# A minibinder against Sphingobacterium adenylosuccinate lyase

An exposed tyrosine marks this site on adenylosuccinate lyase from Sphingobacterium. It belongs to a mostly helical surface where hydrophobic side chains lie among many acidic ones, next to a short loop.

Target sequence: MPDKDNIELEKQIKRFLDVLKRNKQEYLSPIHSGKIDSRALFNLCFDYYDSNLPLHASWLLEKYVKAEPHQLQLLHADIITKLNDVRIEGSQRIFGNILICILDKRSNIVLNSDQEEIIIETIFNWMITPDKAVAVVANCFEILYYLSNKHSWVKEELAAQIEYFLKEGPPSIQSRGKKILSRIRKNI

Starting binder sequence: MEELKREAERIYRELKRLYEEKGRFKRKRFAELMYRKAMATNSEGEIEELIDRMRRNLREVLQ

The predicted pose of the binder on its target:
């Protein structure tokens, strides 16, 4: 259900997205100036009242946390907690990009085992959904590879699922699958 | 459709048995996810895709 604060924030996001179509260099200025609260932006990613708002909010969230590493540190736990509720395939691609940033050691973010389990289970589920978009599957490979060094069963399962994609997937997925398998085998 | 779902069930039962025997309980939980997806859909193409994934896991665990 919409409330007044979400409706006003939705109008702000739609206005900012409209500005982005006209002037890409200014799309982060409203977030940096404090006109959009990053927590409110995150919450809108899951407000399925409007059919397009969660996707558009996800897009802005990615840009913001990439531009503001401190915000990634503040939001990462909530992002992981809500990961299984990312329902829109475009948002799954975007949250996959955000997860790669979280898992990159340059983030200095340390995850506990419960957080890692949520990521592993959710990402495997996305990857094996029939007809999943190439960009989502590619992100799943990277994310699961990153976690495979700490979780040997993930390494085994990822390799098995990549073998499926090598035979049945589009050429771009086959190419990315071969790269990931090469990394897995070299890390012996 | 019925034949495909019976095949998915046959493969999953064998995967479950082997993973339990080998103590591979997280691999078993993932096999169950694949099986549940195959049983939930009415698309024969989707069932065939999931069967192929489970068959590959079955071949791997039998090595």
């Amino acid at each position: 259900m919409p409330d007044k604060d979400n409706i006003e924030l939705e109008k702000q996001i739609k206005r900012f997205l409209d500005v982005l179509k006209r002037n890409k260099q200014e799309y982060l200025s409203p977030i940096h100036s404090g006109k959009i609260d990053s927590r409110a932006l995150f919450n809108l990613c899951f407000d399925y009242y409007d059919s397009n708002l969660p996707l558009h909010a996800s897009w802005l969230l990615e840009k913001y946390v990439k531009a503001e590493p401190h915000q990634l540190q503040l939001l990462h736990a909530d992002i992981i907690t809500k990961l299984n509720d990312v329902r829109i395939e475009g948002s799954q691609r975007i949250f996959g990009n955000i997860l790669i940033c979280i898992l990159d050691k340059r983030s200095n973010i340390v995850l506990n085992s419960d957080q890692e389990e949520i990521i592993i289970e959710t990402i495997f589920n996305w990857m094996i959904t029939p007809d999943k978009a190439v960009a989502v599957v590619a992100n799943c490979f990277e994310i699961l590879y990153y976690l495979s060094n700490k979780h040997s069963w993930v390494k085994e399962e990822l390799a098995a699922q990549i073998e499926y994609f090598l035979k049945e997937g589009p050429p771009s997925i086959q190419s990315r699958g071969k790269k990931i398998l090469s990394r897995i085998r070299k890390n012996i | 459709m019925e034949e495909l779902k019976r095949e998915a069930e046959r493969i999953y039962r064998e995967l479950k048995r082997l993973y339990e025997e080998k103590g591979r309980f997280k691999r078993k939980r993932f096999a169950e996810l694949m099986y549940r997806k195959a049983m939930a859909t009415n698309s024969e193409g989707e069932i065939e895709e999931l069967i192929d994934r489970m068959r590959r896991n079955l071949r791997e665990v039998l090595q």

All structures and effects on binding described here are computed, not measured. The binder has 63 residues, so every residue numbered above 100, including that tyrosine, Tyr164, is the target's. Each candidate is made from the best design so far, called the working design, and compared with it.

## Helix 3 and the target's loop

Q: What does G45R do on binder helix 3?

A: The predicted effect is positive. Gly45 has no stable contact, whereas arginine forms a salt bridge with Asp131 in the target's loop. A positive charge probably suits this spot, since the binder's acidic Glu46 also lies near Asp131. G45R joins the working design.

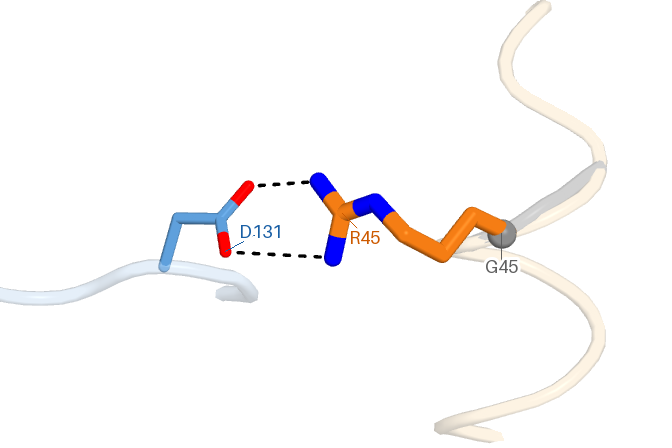
G45R beside Asp131, with the old side chain in gray, the new one in orange and the target's residue in blue. Each close-up shows one of several predicted models, with close polar atoms joined by dashes; the text follows the consensus of the predictions, so the two can differ.

Q: How does R53K, also on helix 3, compare?

A: It is predicted to bind much worse. Arg53 rests against Ile128, Tyr164 and Phe165 and hydrogen-bonds to Gln161. The lysine candidate cannot be placed reliably on the target. Both residues are positive, so arginine's reach and flat, hydrogen-bonding tip probably matter beyond charge.

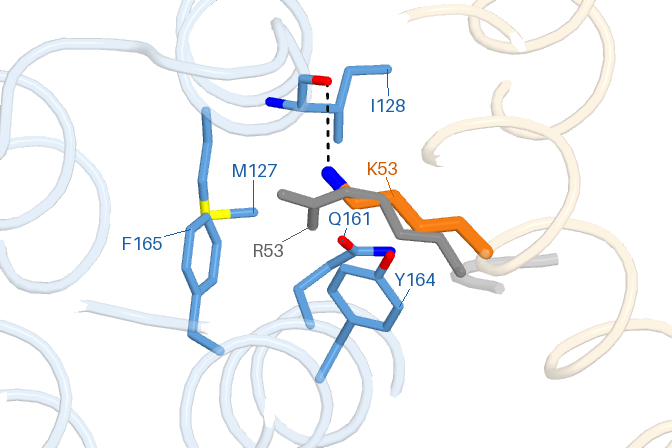
R53K with target residues Ile128, Gln161, Tyr164 and Phe165.

## Helix 2 and its neighbors

Q: What follows from R29Y on helix 2?

A: The predicted effect is strongly negative. Arg29 forms a salt bridge with Glu121, and with tyrosine no dependable binding arrangement emerges. The bulky ring may be poorly tolerated, but the contacts do not establish the cause.

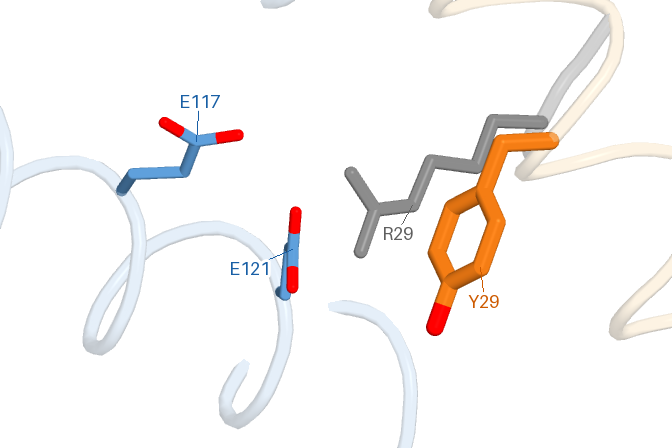
R29Y near target residues Glu117 and Glu121.

Q: How does F30K+M34N fare on the same helix?

A: This candidate is predicted to bind far worse. Phe30 lies against Phe124, Ile128, Glu157 and Gln161, while Met34 only grazes Ile128 and Gln161. The new complex is too uncertain to interpret. Polar replacements may suit this partly hydrophobic patch poorly, though their effects cannot be separated.

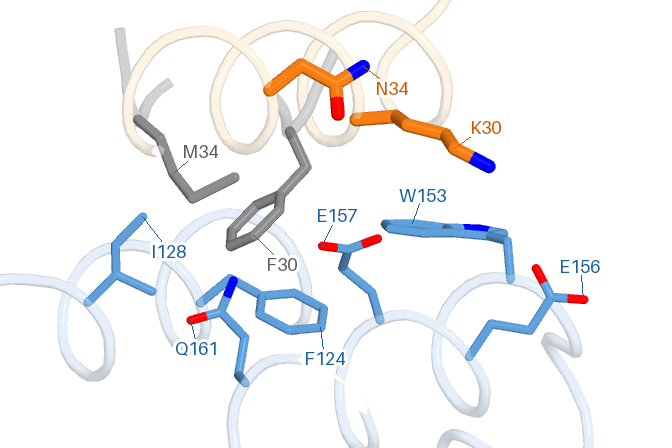
F30K+M34N with target residues Phe124, Ile128, Glu157 and Gln161.

Q: What about K26H+R56D, spanning helices 2 and 3?

A: The predicted effect is large and negative. His26 keeps Lys26's contact with Trp153 but loses its salt bridge to Glu117. Asp56 pairs with Lys167, giving up Arg56's packing against Tyr164 and Lys167. Arg27 also leaves Trp153, and Arg53 leaves Phe165. The new charge pair apparently cannot offset these losses.

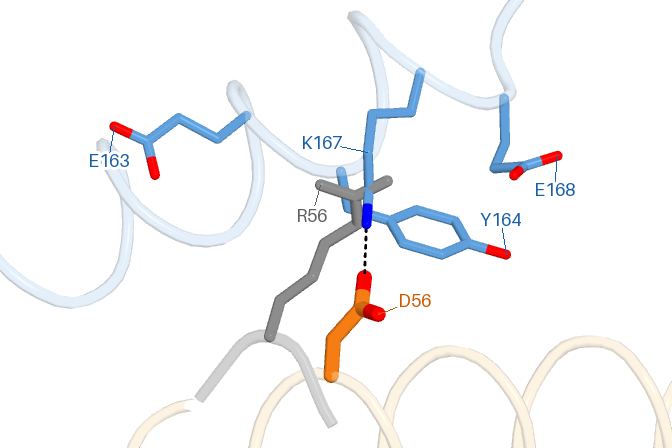
R56D with target residues Glu163, Tyr164, Lys167 and Glu168.

## The central patch and its acidic border

Q: What happens with F30Y+R53V?

A: The pair is predicted to bind much worse, and its placement is unreliable. Tyrosine adds a hydroxyl where Phe30 meets Phe124 and Ile128, while valine lacks Arg53's length and cannot hydrogen-bond to Gln161 through its side chain. Given R53K, losing the arginine may be enough, leaving the effect of F30Y unknown.

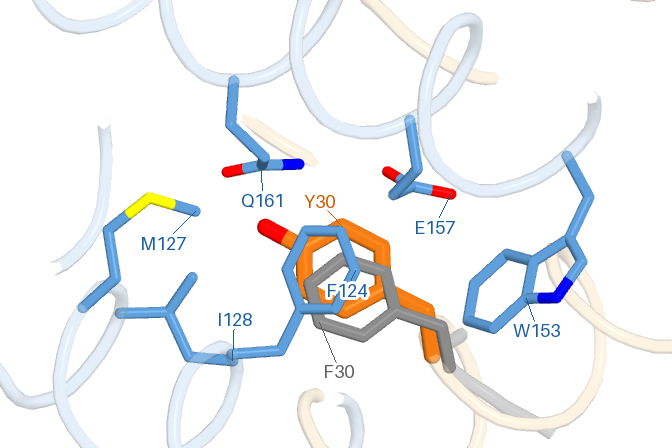
F30Y, overlaid on the earlier design's pose, with target residues Phe124, Ile128, Glu157 and Gln161.

Q: How does R27N on helix 2 affect binding?

A: Its predicted effect is strongly negative. Arg27 lies along Trp153, Glu156 and Glu157 and forms salt bridges with both glutamates. Asn27 touches and hydrogen-bonds to Glu157 alone. Although Asn57 gains a hydrogen bond to Gln161, a short, neutral residue seems a poor match for this acidic border.

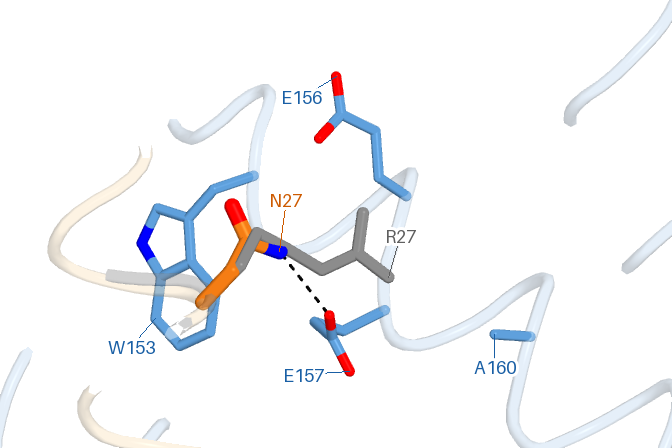
R27N with target residues Trp153, Glu156 and Glu157.

Q: What does R53P do within helix 3?

A: The candidate is predicted to bind far worse, with no trustworthy bound structure. Proline cannot reproduce arginine's hydrogen bond to Gln161 or its reach across Ile128, Tyr164 and Phe165. Lacking a backbone amide hydrogen, it may also distort the helix.

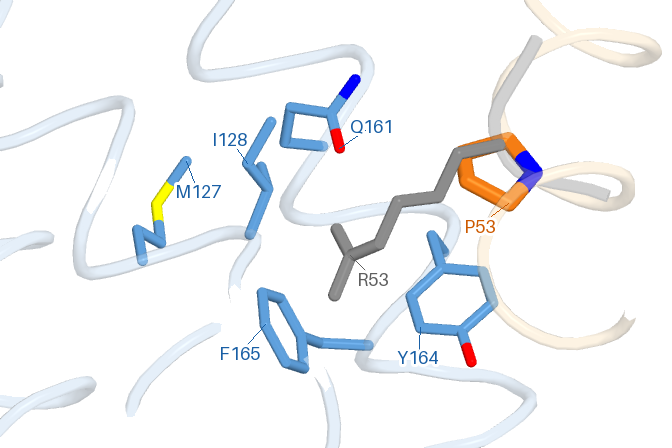
R53P, overlaid on the earlier design's pose, with target residues Ile128, Gln161, Tyr164 and Phe165.

Q: How does R24K+M34R, in a binder loop and helix 2, compare?

A: The predicted effect is sharply negative, and the new contacts cannot be assigned with confidence. Arg24 pairs with Glu156, and lysine retains the charge for that. M34R puts a charge where methionine brushes hydrophobic Ile128, which seems the likelier problem, although neither mutation is tested alone.

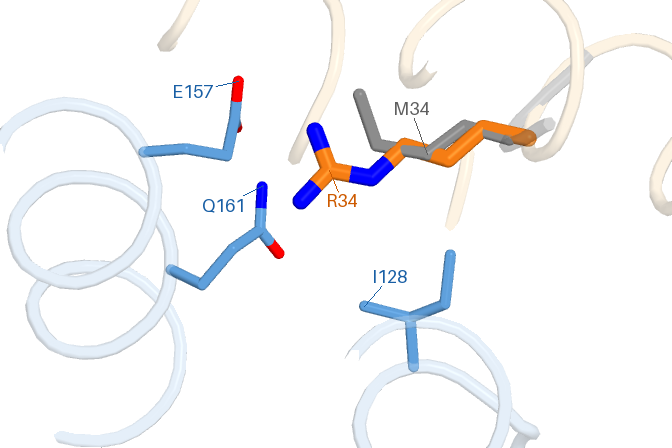
M34R, overlaid on the earlier design's pose, with target residues Ile128, Glu157 and Gln161.

## Along the target helix bearing Tyr164

Q: What comes of E49A+D52M on helix 3?

A: This candidate is predicted to bind better. Glu49 contacts Pro130 and Tyr164, whereas alanine only skims Tyr164. Asp52 touches Tyr164 but sits near the similarly charged Glu168, and methionine packs against both. Glu46 also ceases to crowd Asp131.

Less repulsion from an acidic target plausibly outweighs the lost contacts, which include Leu33 with Ile128 and Lys37's hydrogen bond to Thr129. Both mutations enter the working design, their separate contributions unknown.

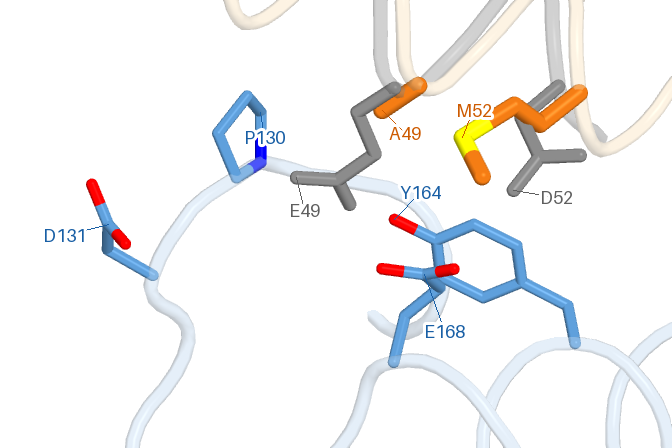
E49A+D52M with target residues Pro130, Asp131, Tyr164 and Glu168.

Q: What is the effect of R53Q in this background?

A: It is predicted to be strongly negative. Glutamine preserves the hydrogen bond to Gln161 but loses arginine's packing against Ile128 and Tyr164. Contacts shift elsewhere too, with Arg27 no longer lying against Glu156 and Glu157. The hydrogen bond alone appears insufficient at position 53.

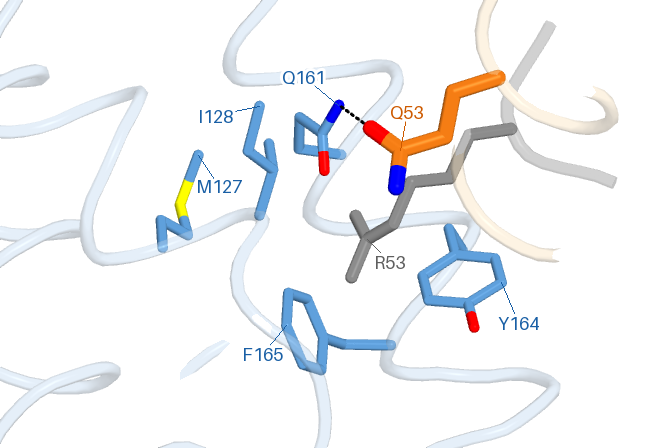
R53Q with target residues Ile128, Gln161 and Tyr164.

Q: How does R27I+R56H fare?

A: It is predicted to bind much worse. Ile27 still touches Trp153 and Glu157 but cannot form Arg27's salt bridges. His56 trades Arg56's contacts with Glu163 and Tyr164 for packing against Ala160 and a hydrogen bond to its backbone. Lost charge pairing at position 27 would fit R27N, though R56H may contribute.

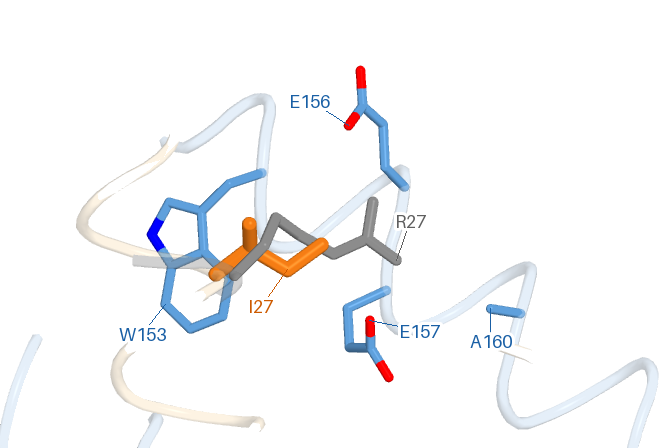
R27I with target residues Trp153, Glu156 and Glu157.

## Around target residues Phe124 and Trp153

Q: What does F30I do on helix 2?

A: The predicted effect is positive. Isoleucine retains contact with Phe124 and Glu157, leaves Ile128 and Gln161, and meets Trp153. Met34 now settles against Ile128, Arg29 lies against Glu121, and Lys37 hydrogen-bonds to the backbone of Asn125. A smaller hydrophobic residue may let the whole helix seat more closely. F30I is carried forward.

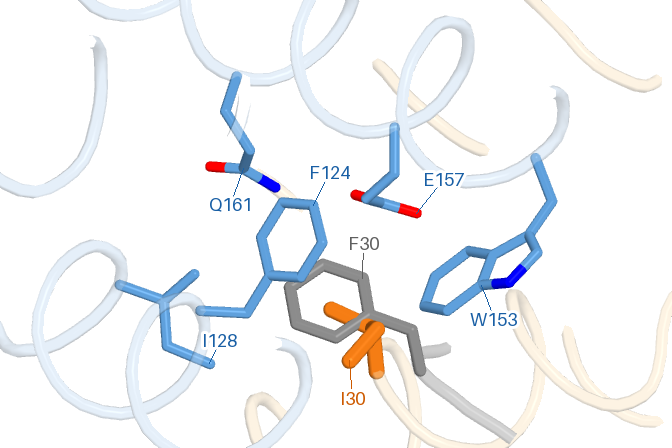
F30I with target residues Phe124, Ile128, Trp153 and Glu157.

Q: What about R24V in the binder's loop?

A: Predicted binding is essentially unchanged. Arg24's salt bridge with Glu156 disappears, and valine finds no lasting partner. That bridge may be dispensable because Arg27 also pairs with Glu156. The working design keeps Arg24.

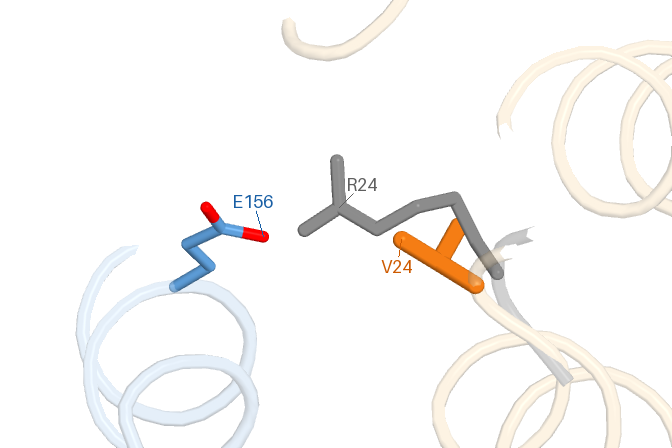
R24V near target residue Glu156.

## The contact faces of helices 2 and 3

Q: How does M52R on helix 3 compare?

A: The predicted effect is about neutral. Methionine's packing against Tyr164 and Glu168 gives way to a salt bridge with Glu168, and Arg56 shifts from Glu163 to Lys167. The exchange seems roughly even, and neither residue puts a negative charge beside Glu168. Met52 stays.

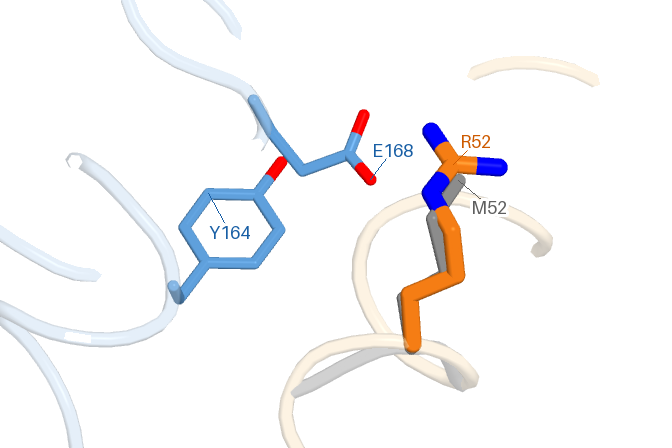
M52R with target residues Tyr164 and Glu168.

Q: What follows from N57F, further along that helix?

A: The candidate is predicted to bind about equally well. Asn57's hydrogen bond to Glu157 is replaced by ring contacts with Glu157, Ala160 and Gln161. Leu33 gains contact with Asn125, while Arg27 loses its packing against Glu157. These changes may cancel out, and Asn57 is retained.

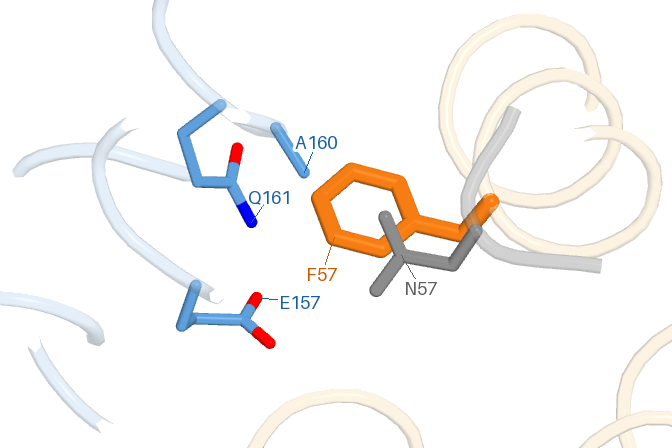
N57F with target residues Glu157, Ala160 and Gln161.

Q: What happens with R29D on helix 2?

A: Predicted binding hardly changes. Arg29 touches Glu121 and forms a salt bridge with it, whereas aspartate makes no consistent contact. This suggests that R29Y suffers from something other than the missing bridge, perhaps bulk, although it is made from an earlier working design. Arg29 remains.

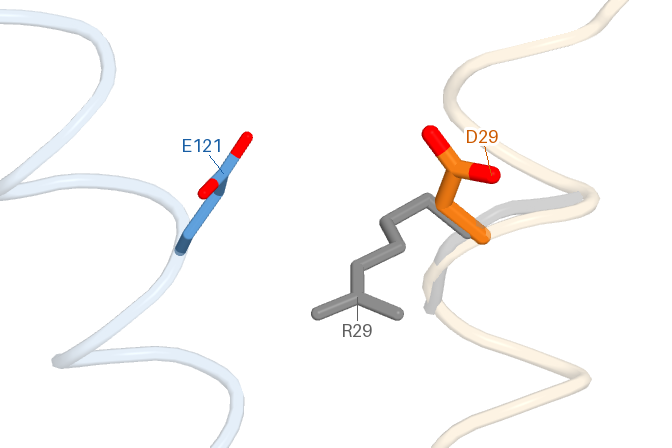
R29D near target residue Glu121.

Q: What does R53K do in the current working design?

A: The predicted effect is strongly negative. Here Arg53 hydrogen-bonds to Gln161 and the backbone of Met127 while resting on Ile128, Tyr164 and Phe165. Lysine keeps only the Tyr164 contact, and Lys37 loses its bond to the Asn125 backbone. Charge alone again seems no substitute for arginine's shape and hydrogen bonding.

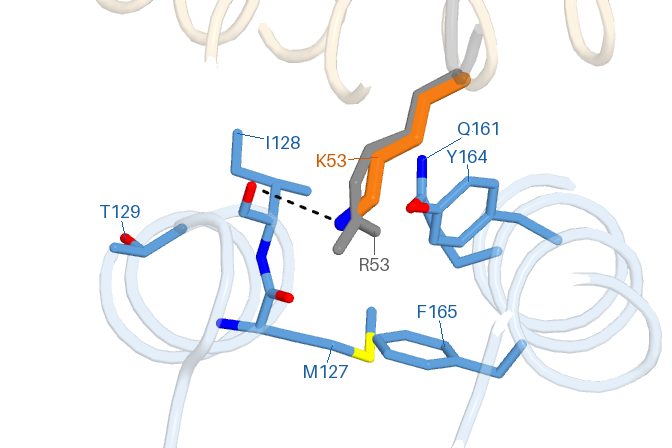
R53K with target residues Met127, Ile128, Gln161, Tyr164 and Phe165.

## The whole interface

The best design in the series carries G45R+E49A+D52M+F30I and is predicted to bind far better than the start, in a confidently modelled complex.

Final binder sequence: MEELKREAERIYRELKRLYEEKGRFKRKRIAELMYRKAMATNSEREIEALIMRMRRNLREVLQ

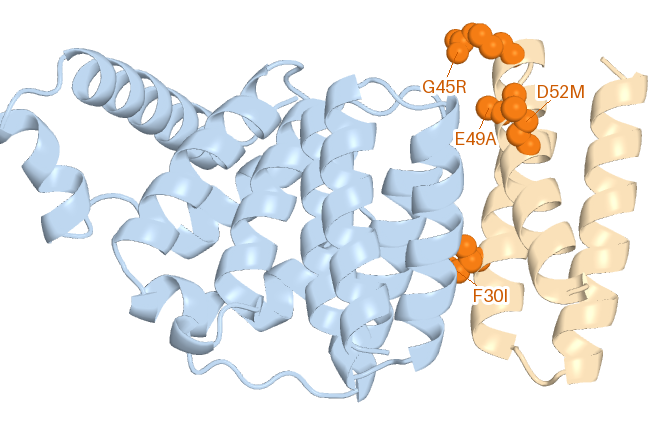
The final complex, with the target in pale blue, the binder in pale orange and the side chains that differ from the start as orange spheres.

The predictions favor arginine at binder position 53, where it combines hydrogen bonds with packing across Ile128, Tyr164 and Phe165, and at position 27, where it covers Trp153 and pairs with Glu156 and Glu157. At position 30 they prefer compact, hydrophobic isoleucine to phenylalanine. They also favor a less acidic helix 3, with Arg45 facing Asp131, and Ala49 together with methionine or arginine at position 52.

Positions 24, 29 and 57 appear more permissive, accepting valine, aspartate and phenylalanine respectively with little predicted change. The predictions argue against replacing Arg53, even with lysine, against neutral residues at position 27, and against tyrosine at position 29. Polar replacements at positions 30 and 34 and changes to Lys26 or Arg56 also call for caution, although that evidence comes only from paired mutations.